Biochemist: The target is a bacterial polyketide cyclase: MPDLTITRVFDAPRELVFAAWIDPDQLASWLGPHGYTGSAVTLATRPGGAWRACIRSPDGDEHWMHGVYREITAPARLVFTFVWDTEGDLRTETLVTIDFADFDGKTEMTFVQTGFPTPADRDGHHDGWTSSFADLTGFIHHRREEDR

The starting minibinder is: MKTLYERLKEAYERLKEKTSSFDQWLARRKLKEIIREIERRGPKDDNIPEETRRKIEKYLRKAERLLRELE

This is the structural model for those sequences.
């Protein structure tokens, strides 16, 4: 089974980067590859709590996703299931594990997603998350400027 | 409100134009969802005019070929 790993350093303490994942307004602001817009984020941020979100493509299509939190250890670790909304045999559940390590006052985020049925599914998600995390970098930078 | 034919044609055409692997993955998934919906309703849906049914069948064949090519 093909897995996905992305490691990325953010110039911010773990608390800020972690908050960007668990605050619904923050998540909606950066979620999705460049050109997509996030919306309709609902997060029950506790183990067993459900989450749901939407990203809208530049073409206007809505893509809904949902899952369940399995672990929330702020500010160090987040584990949740990830499913794109669909019917029947197209449904594929994956598991996301995110570790946030202190790195000389910055954050090293290690993002792992497992359970892809094919390398093409993994590669598509790798491309999407890589682009989304570039937007997360911009969001984190903007937040630090507002705190001044 | 888009018809089933319009949704199928649009999903097919959008998949053809996508270049990034994420955009292609999403477009393939969307096209597959529409194909599943058509299969669930079947050609026996009395609310679809015969001309529209023929157009749907044409695009289903095109869509299935494209999806096989992109495997």
């Amino acid at each position: 089974m093909p897995d996905l790993t992305i490691t990325r350093v953010f110039d911010a303490p773990r608390e800020l980067v972690f908050a960007a994942w668990i605050d619904p307004d923050q998540l909606a602001s950066w979620l999705g590859p460049h050109g997509y817009t996030g919306s309709a984020v609902t997060l029950a941020t506790r183990p067993g709590g459900a989450w749901r979100a939407c990203i809208r493509s530049p073409d206007g299509d809505e893509h809904w996703m949902h899952g369940v939190y399995r672990e929330i250890t702020a500010p160090a670790r987040l584990v949740f299931t990830f499913v794109w909304d669909t019917e029947g045999d197209l449904r594929t559940e994956t598991l996301v594990t995110i570790d946030f390590a202190d790195f000389d006052g910055k954050t090293e985020m290690t993002f792992v997603q497992t359970g892809f049925p094919t390398p093409a599914d993994r590669d598509g998600h790798h491309d999407g998350w890589t682009s989304s995390f570039a937007d997360l970098t911009g969001f984190i930078h903007h937040r630090r400027e507002e705190d001044r | 409100m888009k018809t089933l034919y319009e949704r199928l044609k649009e999903a097919y055409e959008r998949l053809k134009e996508k270049t990034s692997s994420f955009d292609q993955w999403l477009a393939r998934r969307k096209l597959k969802e529409i194909i599943r919906e058509i299969e669930r309703r079947g050609p026996k849906d009395d609310n679809i005019p015969e001309e529209t049914r023929r157009k749907i069948e044409k695009y289903l064949r095109k869509a299935e070929r494209l999806l096989r090519e992109l495997e």

Structural biologist: Every structure and binding outcome here is a prediction, with no measurement behind it.

Biochemist: The binder's Ser21 grazes the target's Asp123, Gly124 and Asp127, and its Lys32 rests on target Leu90. True or false: Ser21→Tyr + Lys32→Phe would boost predicted affinity.

Structural biologist: False; predicted affinity goes down. Tyr21 sits more snugly against the same residues, but Phe32 hardly reaches Leu90, and binder Glu33 loses its hydrogen bond to target Thr86. Those losses may outweigh the gain.

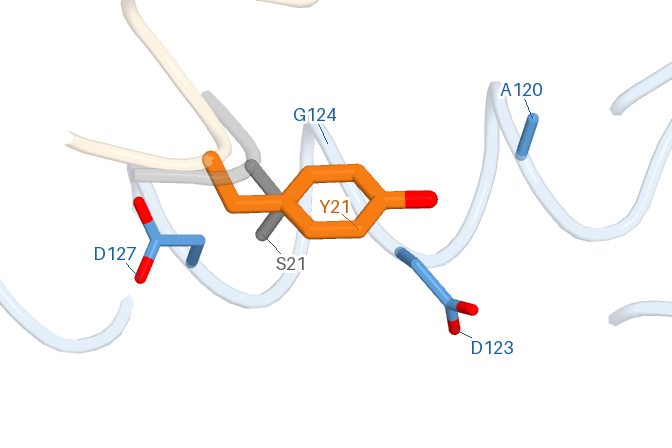
Ser21→Tyr beside target Asp123, Gly124 and Asp127, with the old side chain gray, the new one orange and target residues blue. Throughout, dashed lines are the polar contacts of just the one model drawn; the text counts only contacts that most of the models share.

Biochemist: Binder Arg14 and Lys18 both form salt bridges to target Asp59, while Ser20 brushes target Asp127. Briefly: Arg14→Lys + Lys18→Glu + Ser20→Ala and binding?

Structural biologist: Impairs it, by prediction. Lys14 keeps its bridge and Ala20 stays marginal, but Glu18 finds no steady partner. Reversing a charge near an aspartate is the likely cost.

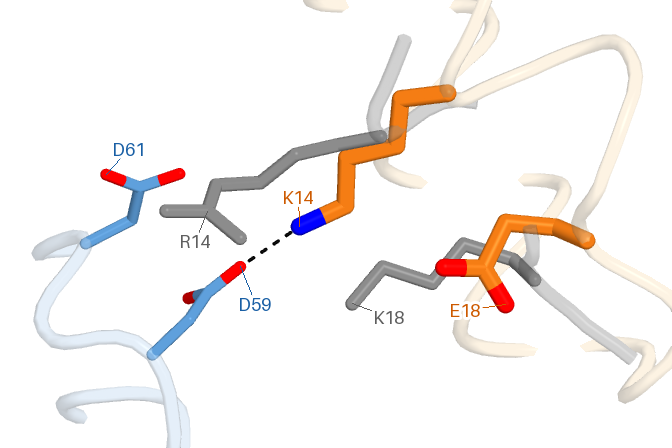
Arg14→Lys + Lys18→Glu near target Asp59 and Asp61.

Biochemist: Binder Arg29 lies against target Trp84 and hydrogen-bonds to the backbone of target Asp85; Ser21 makes only glancing contact. Is the Ser21→Pro + Arg29→Leu mutant predicted to bind less well than the running best?

Structural biologist: No; better binding is predicted, and it becomes the running best. Pro21 settles against target Asp127, and Leu29 against target Trp84 and Thr86, although Glu33's hydrogen bond goes. Proline may steady the start of the second helix, and leucine may suit the aromatic surface, but neither is tested alone.

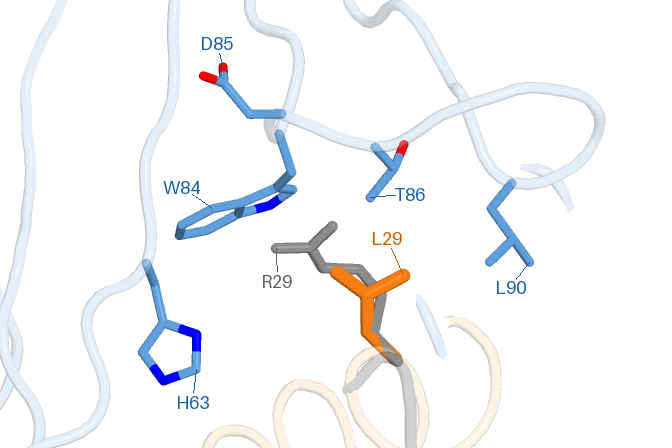
Arg29→Leu among target Trp84, Asp85 and Thr86.

Biochemist: Binder Arg14 now leans on target Asp59 and pairs with target Asp61, while Leu29 covers Trp84 and Thr86. Should I expect Arg14→Asn + Leu29→Lys to boost binding?

Structural biologist: No, expect a steep decline. Asn14 only skims Asp61. Lys29 keeps Trp84 and gains a salt bridge to target Asp121, which apparently cannot repay losing both the arginine's contacts and the nonpolar leucine.

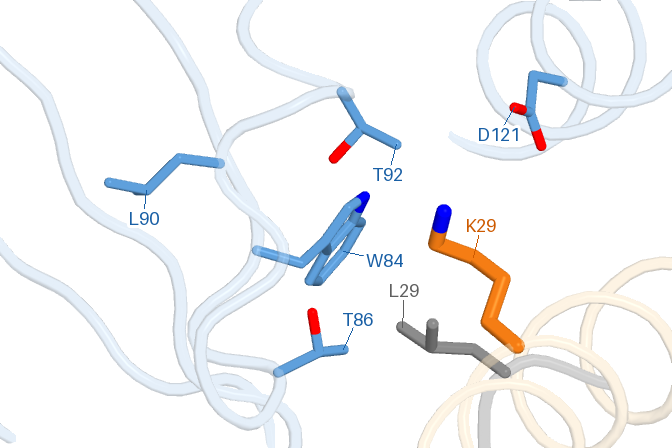
Leu29→Lys with target Trp84, Thr86 and Asp121.

Biochemist: On the binder, Ser20 brushes target Asp127, Glu33 touches target Thr86 and Leu90, and Glu37 has no steady partner. Hypothetically, would Ser20→Lys + Glu33→Ser + Glu37→Val make predicted binding worse or better?

Structural biologist: Neither, as modelled, so the running best stays. Lys20 remains peripheral, while Ser33 and Val37 meet target Glu87. Binder Arg7 and Arg28 gain salt bridges, but Arg36 loses one and Trp25 loses a hydrogen bond, so the changes may cancel.

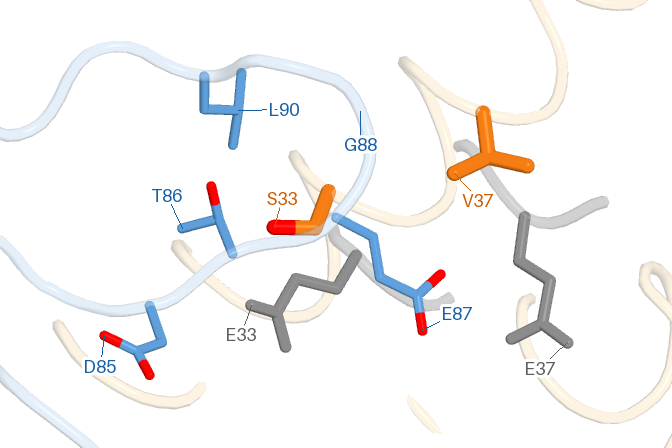
Glu33→Ser + Glu37→Val beside target Thr86, Glu87 and Leu90.

Biochemist: Binder Trp25 lies against target Trp84, Asp121 and His125, hydrogen-bonding to Asp121. Glu33 touches Thr86 and Leu90, and binder Lys58 is off the interface. True or false: Trp25→Phe + Glu33→Ser + Lys58→Glu would boost computed affinity.

Structural biologist: True, predicted affinity goes up, and all three are carried forward. Phe25 keeps the same neighbors without the hydrogen bond, Ser33 grazes Leu90, and Glu58 stays clear. Binder Arg28 gains a salt bridge to Asp121. Perhaps the smaller ring fits more easily, though the credit cannot be divided.

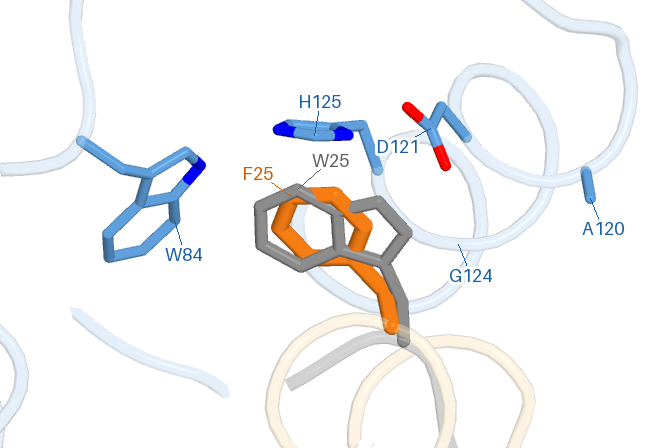
Trp25→Phe among target Trp84, Asp121 and His125.

Biochemist: Binder Phe22 nestles among target Pro33, Tyr36, Ile55, Trp84, Gly124, Asp127 and Gly128. Phe25 holds the neighboring patch, and Leu70 skims target Ala120. Briefly: Phe22→Ile + Phe25→Trp + Leu70→Met and binding?

Structural biologist: Impairs it severely, in the prediction. No reliable bound arrangement emerges, so there are no contacts to read. Branched isoleucine may be a poor stand-in for a flat ring.

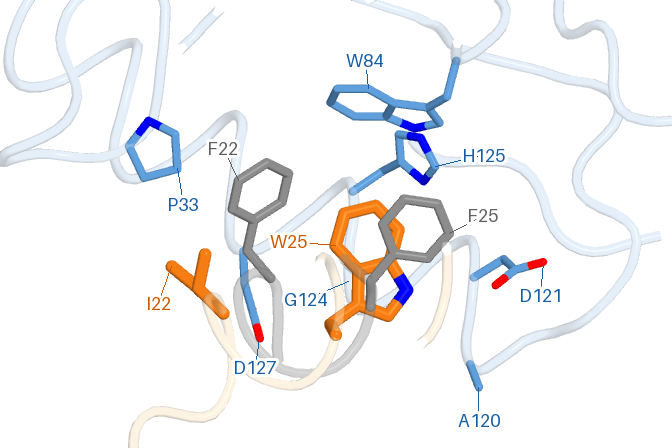
Phe22→Ile + Phe25→Trp with target Pro33, Trp84, His125 and Asp127.

Biochemist: Binder Ile34, Lys44 and Asp45 make no lasting target contact. Is weaker binding expected from Ile34→Val + Lys44→Tyr + Asp45→Ser?

Structural biologist: No, comparable binding is expected, and the mutant is not kept. The replacements also stay off the target, which probably explains it.

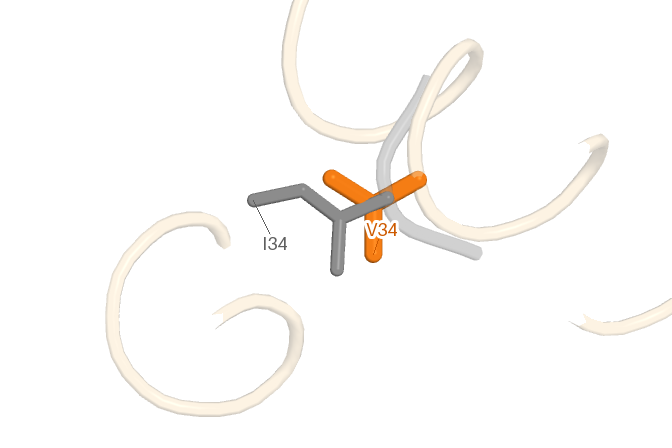
Ile34→Val, with no target residue close enough to be drawn.

Biochemist: Binder Pro21 rests on target Asp127, Phe25 on target Trp84, Asp121 and His125, and Leu26 on target Tyr36, His63 and Trp84. Should I expect Pro21→Glu + Phe25→Tyr + Leu26→Val to boost binding?

Structural biologist: No, expect a decline. Tyr25 adds hydrogen bonds to Trp84 and His125, but Glu21 brings negative charge close to target Asp123 and Asp127, and the shorter Val26 loses Tyr36. Repulsion and looser packing plausibly dominate.

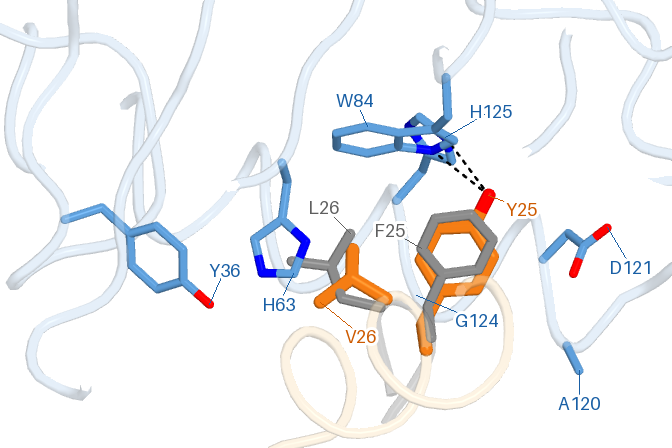
Phe25→Tyr + Leu26→Val among target Tyr36, His63, Trp84 and His125.

Biochemist: Binder Arg28 touches target Ala120 and pairs with Asp121, Ser33 grazes target Leu90, and Arg40 has no steady partner. Hypothetically, would Arg28→Lys + Ser33→Pro + Arg40→Lys make modelled binding worse or better?

Structural biologist: Neither, by prediction, so the running best stands. Lys28 loses the salt bridge and Lys40 stays free. Pro33 meets target Glu87 and Leu90, and binder Lys30 reaches target Glu62 and His63, possibly compensating.

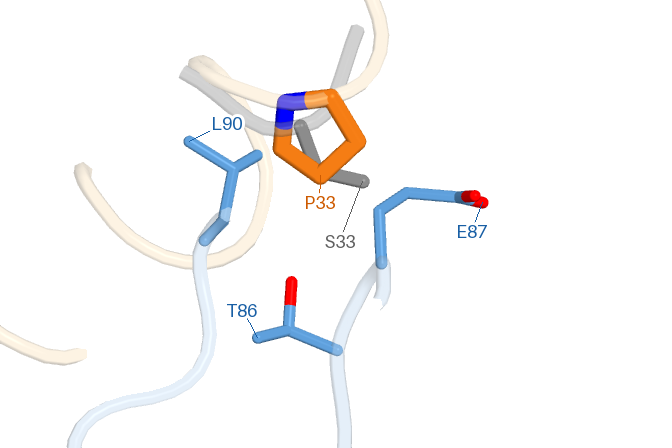
Ser33→Pro beside target Thr86, Glu87 and Leu90.

Biochemist: Binder Lys18 pairs with target Asp59, Asp23 hydrogen-bonds to target Tyr36, and Phe25 covers the patch by target Trp84 and His125. True or false: Lys18→Arg + Asp23→Phe + Phe25→Thr would boost predicted affinity.

Structural biologist: False; computed affinity falls sharply. Arg18 and Phe23 hold nothing steadily, little Thr25 scarcely reaches the target, and binder Leu26 slips off Tyr36. Losing polar links and aromatic packing together is the likely cause.

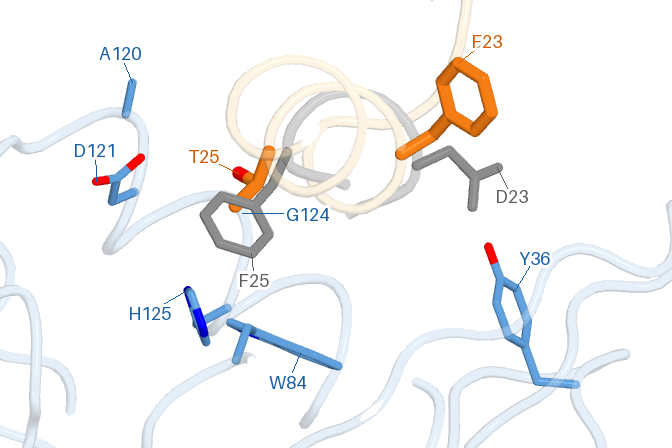
Phe25→Thr + Asp23→Phe near target Tyr36, Trp84 and His125.

Biochemist: Binder Arg40 and Glu57 lack steady partners, unlike Phe25 on target Trp84, Asp121 and His125. Would the Phe25→Trp + Arg40→Glu + Glu57→Arg mutant be expected to bind less well?

Structural biologist: Yes, far weaker binding is predicted. The binder cannot be placed with confidence, so contacts offer no explanation. Earlier designs accommodate Trp25, which suggests that the charge reversals, or the combination, matter.

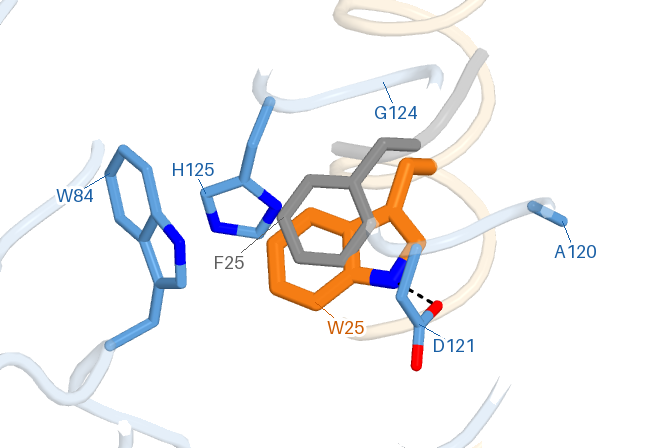
Phe25→Trp with target Trp84, Asp121 and His125.

Biochemist: Binder Phe22 fills its pocket and makes a backbone hydrogen bond to target Asp127, while Arg40 is free. Should I expect Phe22→Met + Arg40→Pro to boost binding?

Structural biologist: No, expect a large decline. Met22 keeps that bond but loses target Tyr36 and Ile55, and binder Arg36 lets go of target Asp89 and Leu90. Methionine may underfill the pocket, and proline may distort the helix.

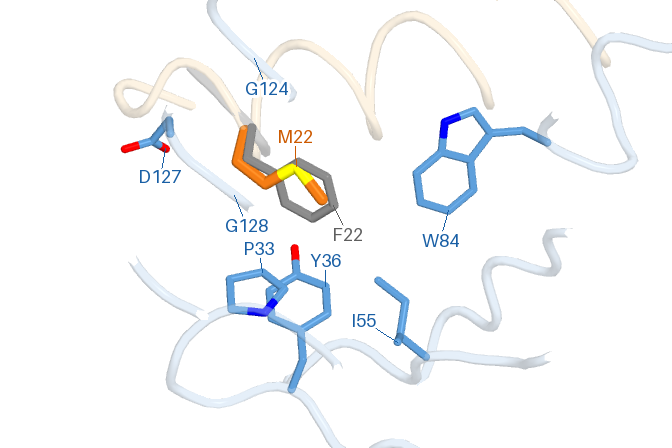
Phe22→Met among target Pro33, Tyr36, Ile55 and Trp84.

Biochemist: Binder Phe22 and Phe25 both touch target Trp84, and Arg28 pairs with target Asp121. Hypothetically, would Phe22→Gln + Phe25→Trp + Arg28→Met make predicted binding worse or better?

Structural biologist: Much worse, as modelled, and the binder shifts position. Gln22 touches target Pro33 and hydrogen-bonds to the backbone of target Gly128, but neither it nor Trp25 holds Trp84, and Met28 has no partner. A polar amide probably suits this largely nonpolar pocket poorly.

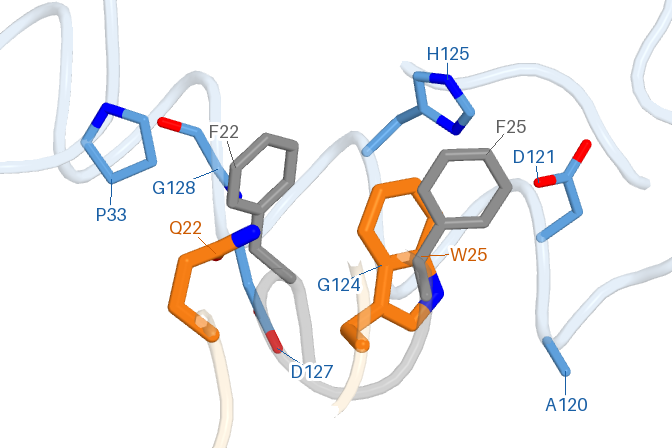
Phe22→Gln + Phe25→Trp near target Pro33, Gly124, His125 and Gly128.

Biochemist: Binder Lys18 and Arg28 form salt bridges to target Asp59 and Asp121, respectively. Briefly: Lys18→Asn + Arg28→Trp and binding?

Structural biologist: It is predicted to suffer. Asn18 loses contact and Trp28 merely brushes Asp121. Removing two positive charges that face acidic residues is the likely reason.

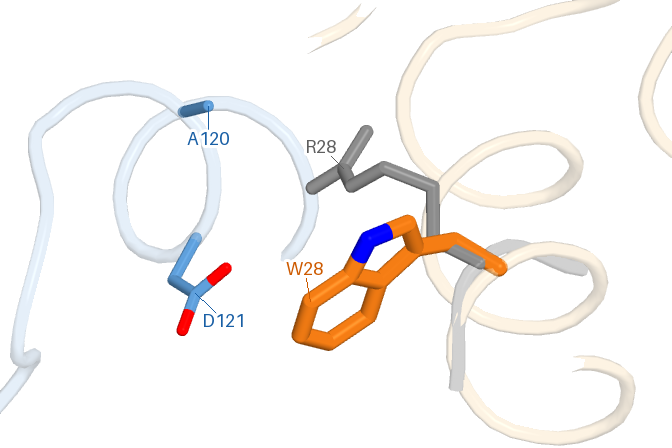
Arg28→Trp beside target Ala120 and Asp121.

Biochemist: Binder Pro21 sits on target Asp127, while Phe25 and Leu26 flank target Trp84. Is weaker binding predicted for Pro21→Arg + Phe25→Lys + Leu26→Ser?

Structural biologist: Yes, much weaker binding is expected. No trustworthy complex emerges, but stripping two nonpolar side chains from the middle of the interface could account for that.

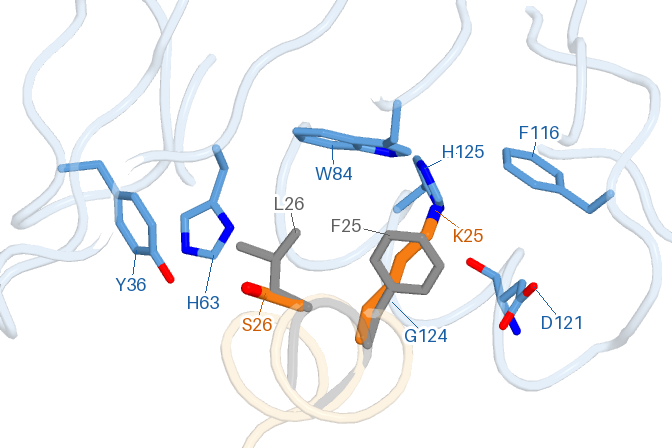
Phe25→Lys + Leu26→Ser, with the mutant laid onto the earlier design's pose, near target Tyr36, His63, Trp84 and His125.

Biochemist: Binder Phe22 reaches target Ile55, Trp84 and Gly124 within its pocket, and Leu70 skims target Ala120. Should I expect Phe22→Tyr + Leu70→Val to boost binding?

Structural biologist: No, expect a sharp drop. Tyr22 keeps the backbone hydrogen bond but loses those three pocket residues, and Val70 is out of contact. The pocket may have no room for a hydroxyl, although the valine could contribute.

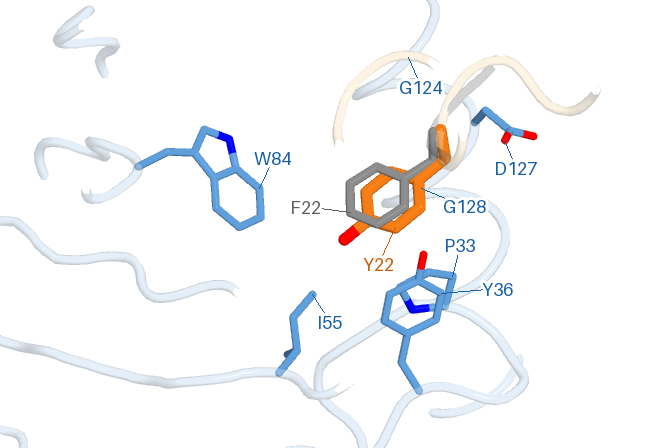
Phe22→Tyr among target Pro33, Tyr36, Ile55 and Trp84.

Biochemist: Binder Leu26 touches target Tyr36, His63 and Trp84, and Lys32 rests on target Leu90. Hypothetically, would Leu26→Trp + Lys32→Phe make computed binding worse or better?

Structural biologist: Far worse, by prediction. Trp26 trades Tyr36 for target Thr86, binder Leu29 loses both Trp84 and Thr86, and neither Phe32 nor binder Arg36 holds Leu90. The bulky indole seems to crowd out its neighbor.

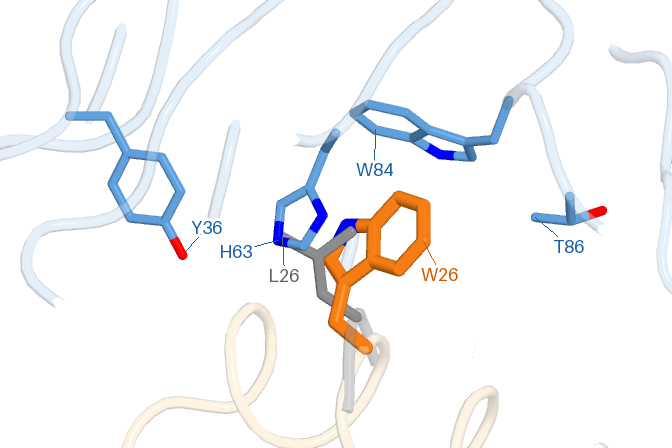
Leu26→Trp among target Tyr36, His63, Trp84 and Thr86.

Biochemist: Which design is best overall?

Structural biologist: The one carrying Ser21→Pro + Trp25→Phe + Arg29→Leu + Glu33→Ser + Lys58→Glu. It is predicted to bind far better than the start, with a confidently modelled interface.

Its sequence is: MKTLYERLKEAYERLKEKTSPFDQFLARLKLKSIIREIERRGPKDDNIPEETRRKIEEYLRKAERLLRELE

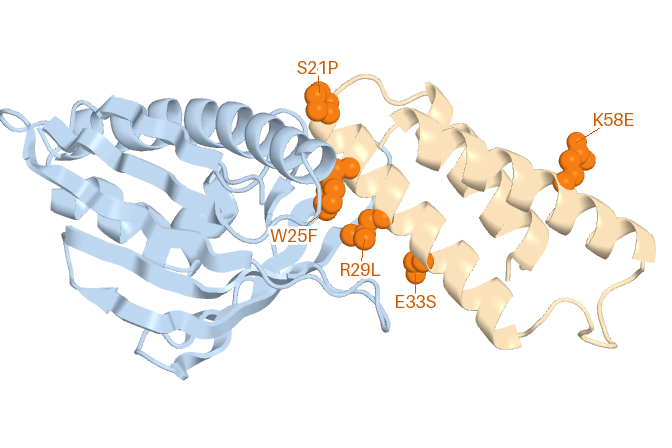
The final complex, with the target pale blue, the binder pale orange and side chains that differ from the start as orange spheres.

Biochemist: So what does this target want from a binder?

Structural biologist: The predictions favor a nonpolar helix face around target Trp84, built from binder positions 22, 25, 26 and 29. Phenylalanine is favored at 22, where it also reaches target Pro33, Tyr36 and Ile55, and at 25, against target Asp121 and His125. Leucines suit 26 and 29, with proline at 21.

Around that core, they favor positive charges facing the target's aspartates: binder Arg14 with Asp61, Lys18 with Asp59, Arg28 with Asp121 and Arg36 with Asp89. Binder Asp23 hydrogen-bonds to target Tyr36 and Lys32 rests on target Leu90, while binder positions 33, 34, 44 and 45 look tolerant.

Because the substitutions come in groups, each preference is an inference. Still, the predictions argue against replacing Phe22, even with tyrosine, and against small or charged residues at 25, a smaller or much bulkier residue at 26, positive charge at 29, phenylalanine at 32, and acidic side chains at 18 or 21.